Mutating an antibody Fv against a mussel ankyrin repeat protein

A tyrosine on one of the target's helices is the most distinctive residue of this site, offering a broad ring to pack against and a hydroxyl for hydrogen bonding. The target is an ankyrin repeat domain-containing protein from Mytilus galloprovincialis, and the binder is an antibody Fv. All structures and binding effects here are computed, not measured, and may be mistaken.

Target: MSFITELKLKMISSRKKLVLRKYQAQDEKTFNRNSIDYDIFLQLMKAINVCNFELAKLLLTSDIVNAQDASGATPIIAACRNCPRDKENEGIVFVDFLINKGAFLDLYDNNKKTAYDFAENNGLHNIKTHIALASNYQAVQQCF

Starting Fv: VH: QVQLQESGPGLVAPSQSLSITCTVSGFPRTIYFDNWVRQPPGKGLEWLGMIRPSGSTNYNSALKSRLSISKDNSKSQVFLKMNSLHTDDTARYYCARFGLVSGSYWGQGTTVTVSS VL: DIVLTQSPASLSASVGETVTITCRASGNVNNFLAWYQQKQGKSPQLLVYYASYLEDGVPSRFSGSGSGTQYSLKINSLQPDDFGSYYCQHRSDLSVTFGGGTKLEIK

This is the structural model for those sequences.
Amino acid sequence: MSFITELKLKMISSRKKLVLRKYQAQDEKTFNRNSIDYDIFLQLMKAINVCNFELAKLLLTSDIVNAQDASGATPIIAACRNCPRDKENEGIVFVDFLINKGAFLDLYDNNKKTAYDFAENNGLHNIKTHIALASNYQAVQQCF
Amino acid sequence: QVQLQESGPGLVAPSQSLSITCTVSGFPRTIYFDNWVRQPPGKGLEWLGMIRPSGSTNYNSALKSRLSISKDNSKSQVFLKMNSLHTDDTARYYCARFGLVSGSYWGQGTTVTVSS
Amino acid sequence: DIVLTQSPASLSASVGETVTITCRASGNVNNFLAWYQQKQGKSPQLLVYYASYLEDGVPSRFSGSGSGTQYSLKINSLQPDDFGSYYCQHRSDLSVTFGGGTKLEIK
């Protein structure tokens, strides 16, 4: 219980050219805290990459929901990239959770692929439709 | 903490029209559809129709000819209009926001009695 | 149009019993199915979404299961607060449908 709460601590930027580009502010004084927050993001992305969405939900914070790893992937991009078709039911619930936590749908990885692009390419039709509807909702919300 | 509140006429004569306003505060981050649902006394829930964020609508096919749903985003309001009322339209009318996967937000409902 | 057939229409049970309510869809609803509890005089309250996921704050003695056209809500170890009406619901971007309801009464 308490160590899970500690793993959810607010992420502080840590160095590395591979991950956390948007949240990175490196200095040697923050290395230990950055290591903990960077470790939380690494654990989050590892959990997503093996489709452990229950653990991923516990690790997610508002500070890392839109963080990008070395490949440019955000958590929602990674979810769509790594989710096999036979886990789409679990995947759509996690994607819905990420959107509720403020996941941006228009960010690209380093190959200029969005979460929608990965869902489409991987045959994740329900996730793709959900992302498309959410993107339209976000566009309407911006106008008002 | 999405909150919905219905405001309606209470008592309406047969053959007249019903107009109900849903005032919404708070917004979920995920997609949602604004819906109208009614429940006659002692009976089950009946979906009437929805309005999407785009403003497009779909209706219960059995009631479609009598229903109109619209909204005013600047006032955070959703409107239901039902024409040609019958006494069996007496019900509690709810506005509700549903997501596709998660999310369910209901008003308290407003009772409409259709009586001569 | 999807039609949801809910059974039983009414059910009497004692505190501590386990009950199951079923919901059959006229076509595949792809797990876009929710379960609600409604207490007399109150708005419906979400229990389960996407067939088997519990809404926050719902006791773990509730569980949803099923796929395709066949879905169930199970209530283990009934408590006095569990008596009321239960509805299944299908959701899509085109329509919403409710089952006919199940009234769960204390025996």
């Amino acid at each position: 219980m308490s160590f899970i709460t500690e793993l959810k601590l607010k992420m502080i930027s840590s160095r590395k050219k591979l991950v956390l580009r948007k949240y990175q502010a490196q200095d040697e004084k923050t290395f230990n805290r950055n290591s903990i927050d960077y470790d939380i993001f690494l654990q989050l992305m590892k959990a997503i990459n093996v489709c452990n969405f229950e653990l991923a939900k516990l690790l997610l914070t508002s500070d890392i929901v839109n963080a990008q790893d070395a490949s440019g992937a955000t958590p929602i991009i990674a979810a769509c990239r790594n989710c096999p078709r036979d886990k789409e039911n679990e995947g759509i619930v996690f994607v819905d959770f990420l959107i509720n936590k403020g996941a941006f749908l228009d960010l690209y990885d380093n190959n200029k692929k969005t979460a929608y692009d990965f869902a489409e390419n991987n045959g994740l039709h329900n996730i793709k439709t959900h992302i498309a509807l959410a993107s339209n909702y976000q566009a309407v919300q911006q106008c008002f | 903490q999405v909150q919905l509140q219905e405001s309606g006429p209470g008592l309406v004569a047969p053959s007249q029209s019903l107009s109900i306003t849903c005032t919404v505060s708070g917004f979920p981050r995920t997609i949602y559809f604004d819906n109208w649902v009614r429940q006659p006394p002692g009976k089950g829930l009946e979906w009437l129709g929805m309005i999407r964020p785009s403003g497009s609508t779909n209706y219960n096919s059995a009631l479609k000819s009598r229903l109109s749903i619209s909204k005013d985003n600047s006032k955070s309001q959703v409107f239901l209009k039902m024409n040609s009322l019958h006494t069996d339209d007496t019900a509690r009318y709810y506005c509700a926001r549903f997501g596709l996967v998660s999310g369910s937000y209901w008003g308290q409902g407003t009772t409409v009695t259709v009586s001569s | 149009d999807i039609v949801l057939t809910q059974s039983p229409a009414s059910l009497s049970a004692s505190v501590g019993e386990t009950v199951t309510i079923t919901c059959r869809a006229s076509g595949n609803v792809n797990n876009f199915l929710a379960w609600y509890q409604q207490k007399q005089g109150k708005s419906p309250q979400l229990l389960v979404y996407y067939a088997s996921y519990l809404e926050d704050g719902v006791p773990s003695r509730f569980s949803g299961s099923g796929s395709g056209t066949q879905y169930s809500l199970k209530i283990n170890s009934l408590q006095p607060d569990d008596f009321g009406s239960y509805y299944c619901q299908h959701r899509s971007d085109l329509s919403v449908t409710f089952g006919g309801g199940t009234k769960l009464e204390i025996k």

Numbering runs sequentially along each chain. Antibody residues carry VH or VL, and unlabelled ones are the target's. At the start, VH CDR-H1 lies against Asn100, Leu133, Ala134 and that tyrosine, Tyr137, while CDR-H3 and the VL loops meet around Ile92 and Val93. Each mutant is built on the best design so far, the template.

Versus the starting template, VH S54N in CDR-H2 is predicted to bind better. The serine has no steady contact, whereas the longer asparagine packs on Tyr137 and Val140. VH Phe33 and VH Arg52 also settle against Tyr137, so fuller enclosure of that ring is a plausible reason. The mutation is kept.

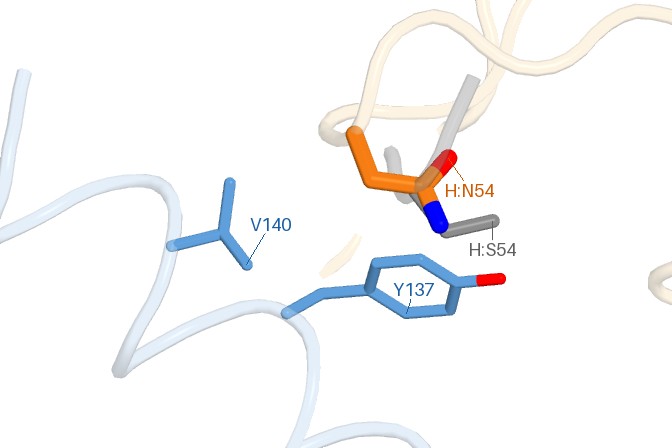
VH S54N beside Tyr137 and Val140, with the old side chain gray, the new one orange and target residues blue. Throughout, dashed lines are the polar contacts of just the one model drawn; the text goes by what most predictions agree on, which may be fewer bonds.

The mutant combining VH T30Y and VL Y50L is expected to bind far more weakly than the template. VH Tyr30, in CDR-H1, keeps the threonine's packing on Asn100 and adds a backbone hydrogen bond to Gln141. In CDR-L2, VL Tyr50 hydrogen-bonds to Asn89 and covers Asn89, Ile92 and Val93, but leucine only packs on Asn89. VH Ser102 also loses its bond to Asp96. The uncovered hydrophobic patch is suspicious, though the pair prevents assigning blame. Both are dropped.

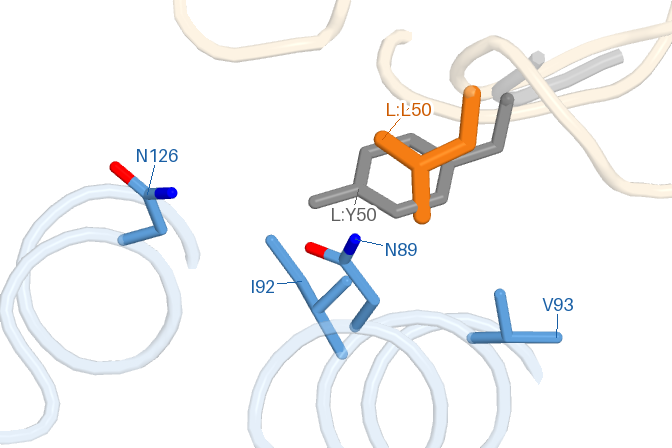
VL Y50L with Asn89, Ile92, Val93 and Asn126.

For VH P53Q in CDR-H2, the prediction comes out better than for the template. Proline packs on Tyr137 and Gln141, and glutamine retains only Tyr137, while VH Arg29 gains contact with Gly102. These contacts don't readily explain the gain, although removing proline may let the loop relax. The mutation joins the template.

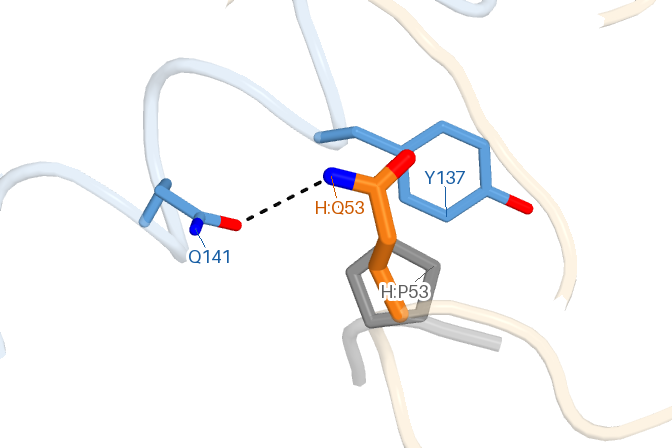
VH P53Q with Tyr137 and Gln141.

Against the target, VH R52D is expected to perform worse than the template. This CDR-H2 arginine only grazes Tyr137, while aspartate packs on it and hydrogen-bonds to it. VH Arg29 leaves Gly102. The new bond may not repay the cost of stripping water from a carboxylate, and arginine stays.

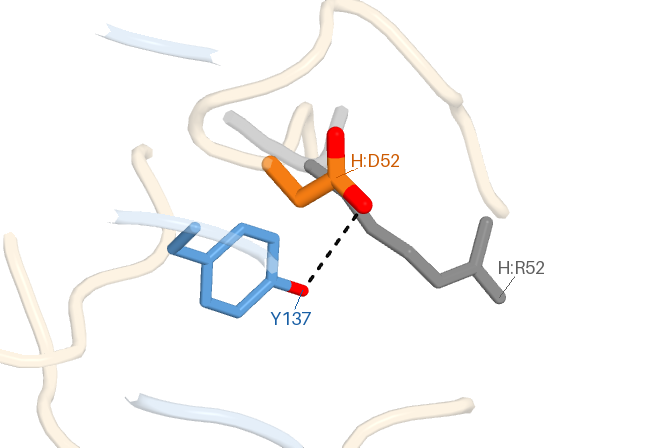
VH R52D next to Tyr137.

Benchmarked against the template, VL Y49F ranks about equally for predicted binding. This framework tyrosine brushes Lys57 and Val93, and phenylalanine brushes only Val93. The hydroxyl seems to contribute little, and the template is unchanged.

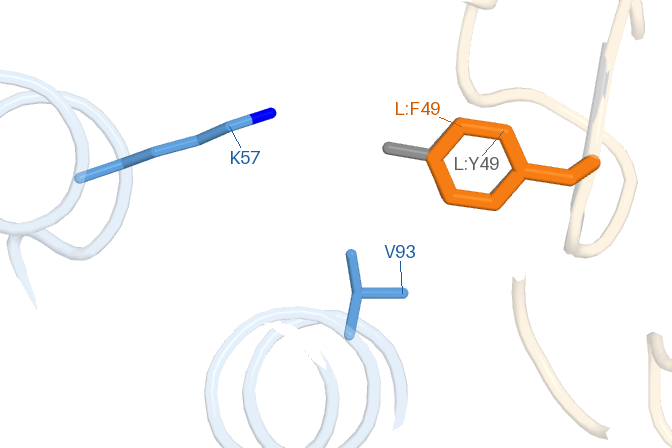
VL Y49F with Lys57 and Val93.

VL Y50E greatly weakens predicted binding. The mutant has no reliable pose, so its contacts cannot be read. Presumably a charged carboxylate is a poor substitute for a ring lying over Ile92 and Val93. It is discarded.

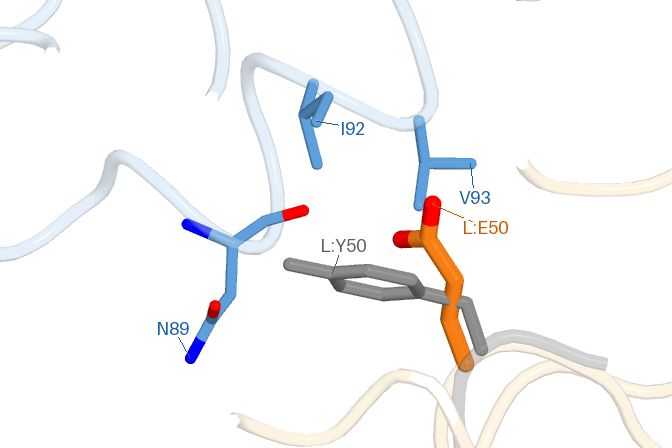
VL Y50E laid onto the earlier design's pose, with Asn89, Ile92 and Val93.

Versus the template, VL Y53I in CDR-L2 is modelled to bind far worse. Isoleucine packs on Val93 as tyrosine does, but VL Tyr50 loses its bond to Asn89 and VH Arg29 leaves Gly102. The contacts hardly account for so large a drop. Perhaps a branched side chain supports the loop less well than a flat ring. The mutation is not kept.

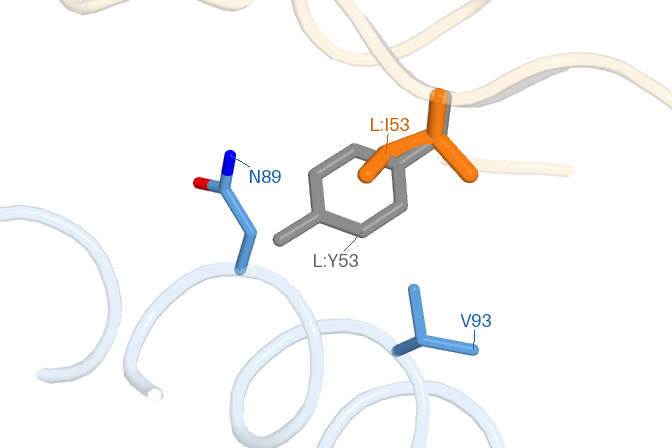
VL Y53I with Asn89 and Val93, the old binder laid onto the new pose.

The mutant with VL F32W and VL Y50A is predicted to show much weaker binding than the template. In CDR-L1, tryptophan packs on Ile92 just as phenylalanine does. Alanine, however, gives up Asn89 and Ile92 and scarcely reaches Val93, and VH Val101 also comes off Ile92. The missing ring is the likelier cause, though it is not isolated here. Neither mutation stays.

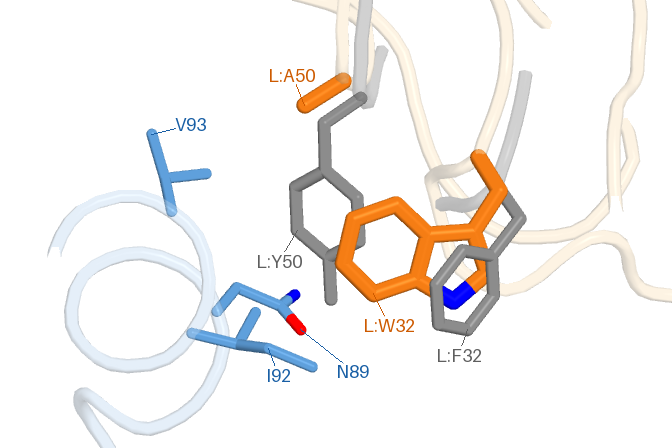
VL F32W and VL Y50A with Asn89, Ile92 and Val93.

For VH L100V in CDR-H3, the computed result is roughly equivalent to the template. Leucine packs on His130, while the shorter valine only skims His130 and Leu133. VH Val101 picks up His130 and VH Ser102 bonds to Asn100, which may compensate. Leucine is retained.

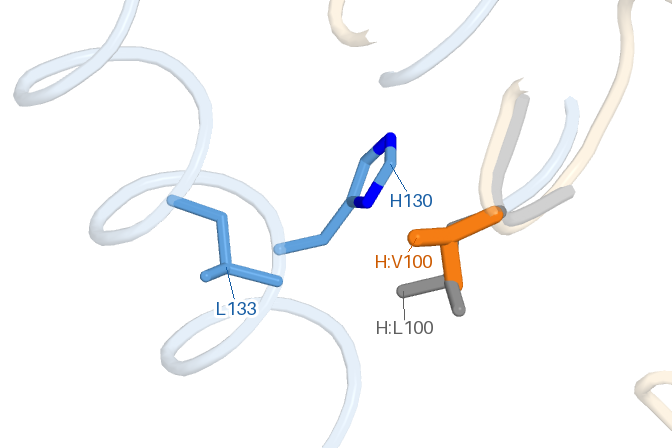
VH L100V with His130 and Leu133.

Against the target, VL F32P with VL D93S is predicted to perform far worse than the template. VL Phe32 normally packs on Ile92, and VL Asp93, in CDR-L3, on Leu133. No trustworthy pose emerges for the mutant. Proline removes a ring and may distort CDR-L1, but either mutation could be responsible, and both are dropped.

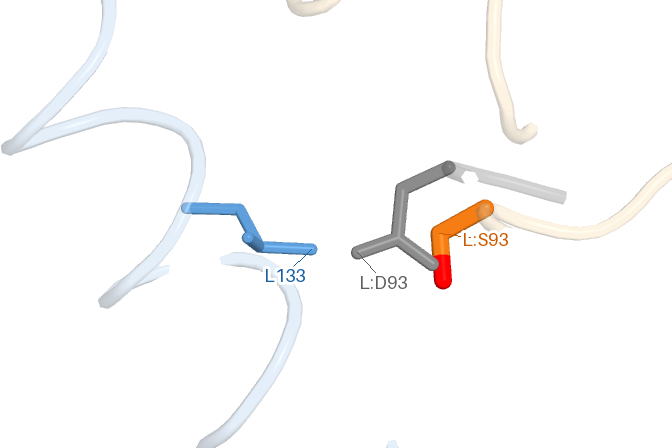
VL D93S near Leu133.

Benchmarked against the template, VH P28S with VH L100Y ranks about level for predicted binding. In CDR-H1, proline has no steady contact, while serine makes a backbone hydrogen bond to Tyr137. VH Tyr100 keeps His130 and adds Leu133, but VH Val101 slips off Val93. Gains and losses may cancel, and the template stands.

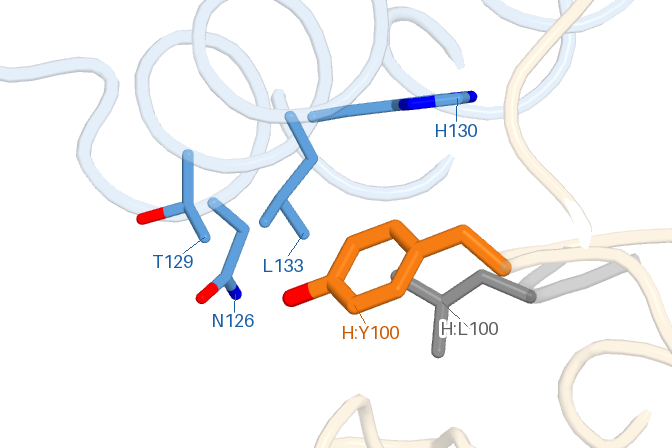
VH L100Y with Asn126, Thr129, His130 and Leu133.

VH F33Y in CDR-H1 leaves predicted binding essentially unchanged. Phenylalanine packs on Tyr137, whereas tyrosine finds no lasting contact, and His130 passes from VH Leu100 to VH Val101. This contact with Tyr137 appears dispensable, but with nothing gained, phenylalanine stays.

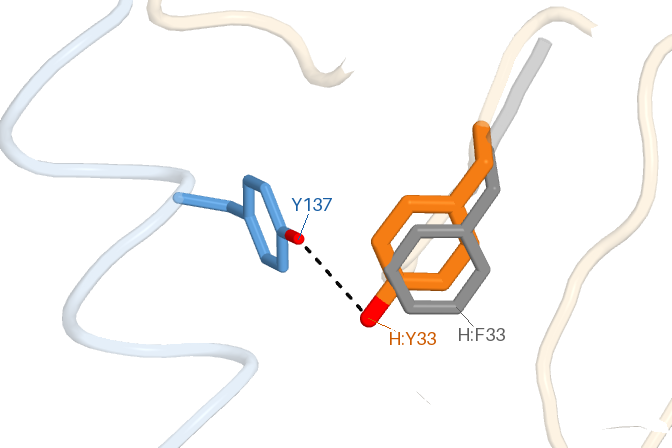
VH F33Y beside Tyr137.

Versus the template, VL Y50S is expected to bind far worse. Serine loses Asn89 and Ile92 and only just reaches Val93, and new packing of VL Asn31 on Asn89 does not rescue it. As a single mutation, it suggests that a hydroxyl is no substitute for the ring's coverage. Tyrosine remains.

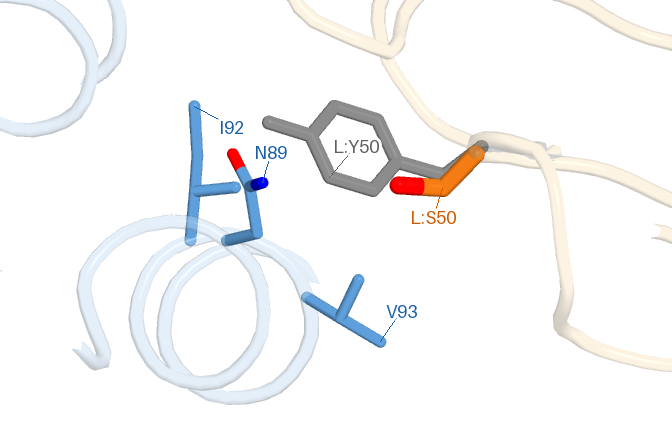
VL Y50S with Asn89, Ile92 and Val93.

The VH V101T mutant is predicted to bind much more weakly than the template. This CDR-H3 valine packs on Ile92, Val93 and Asp96. Threonine has nearly the same shape and hydrogen-bonds to Asp96, but the packing disappears and the pose shifts. The spot apparently needs the methyl group that the hydroxyl replaces, so valine is kept.

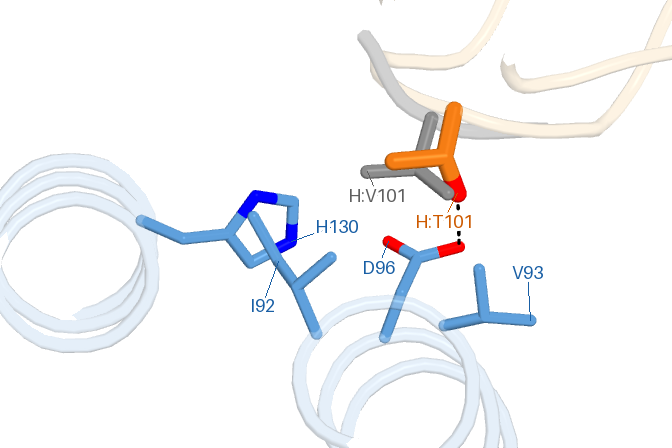
VH V101T with Ile92, Val93, Asp96 and His130.

For VH I31F with VL Y53F, the prediction is better than for the template. In CDR-H1, isoleucine packs on His130, Leu133, Ala134 and Tyr137. Phenylalanine keeps these, extends to Ile99 and Gln138, and makes a backbone hydrogen bond to Asn100. VH Arg29 now forms a salt bridge with Asp96, and VH Thr30 hydrogen-bonds to Ile99 and Asn100. VL Phe53 adds Asn89 and Glu90 to its Val93 contact, while VL Tyr50 keeps its packing but loses its bond to Asn89. Both rings plausibly fill the interface better, though neither can be credited alone. Both are kept.

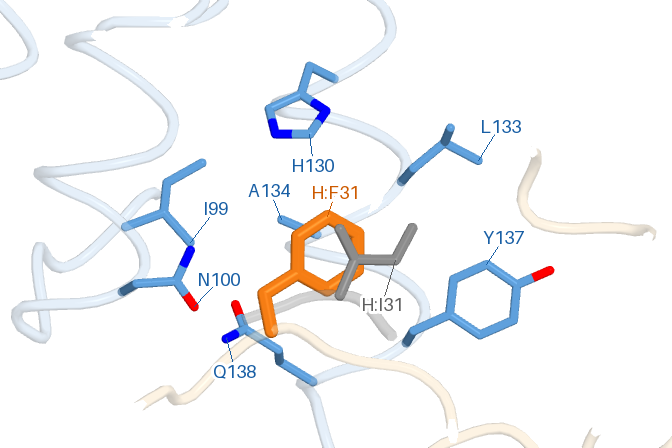
VH I31F with Ile99, Asn100, His130, Leu133, Ala134, Tyr137 and Gln138.

That mutant is the overall best, carrying VH I31F, P53Q and S54N plus VL Y53F. Its modelled interface is confident, and it is predicted to bind far better than the start.

Final Fv: VH: QVQLQESGPGLVAPSQSLSITCTVSGFPRTFYFDNWVRQPPGKGLEWLGMIRQNGSTNYNSALKSRLSISKDNSKSQVFLKMNSLHTDDTARYYCARFGLVSGSYWGQGTTVTVSS VL: DIVLTQSPASLSASVGETVTITCRASGNVNNFLAWYQQKQGKSPQLLVYYASFLEDGVPSRFSGSGSGTQYSLKINSLQPDDFGSYYCQHRSDLSVTFGGGTKLEIK

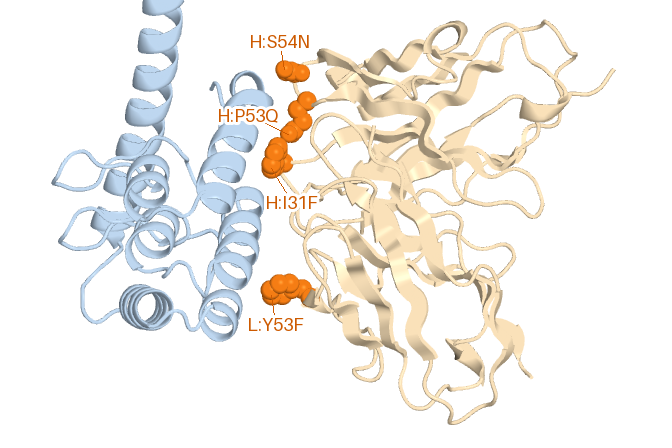
The final complex, with the target pale blue, the binder pale orange and side chains that differ from the start as orange spheres.

For this target, the predictions favor nonpolar cover over Ile92 and Val93: tyrosine at VL 50, valine at VH 101 and an aromatic ring at VL 53, with VL Phe32 alongside. The VL rings seem to matter more than their hydroxyls. The best design also places a large hydrophobic side chain at VH 31, between Ile99 and the helix bearing Tyr137. At the edge, the predictions favor amides at VH 53 and 54, near Gln141 and Tyr137, and the final model pairs Asp96 with VH Arg29 and VH Ser102. VL 49, VH 33 and VH 100 look tolerant of the substitutions tried. Avoid small, aliphatic or charged replacements at VL 50, isoleucine at VL 53, aspartate at VH 52, and trading the packing at VH 101 for a hydrogen bond.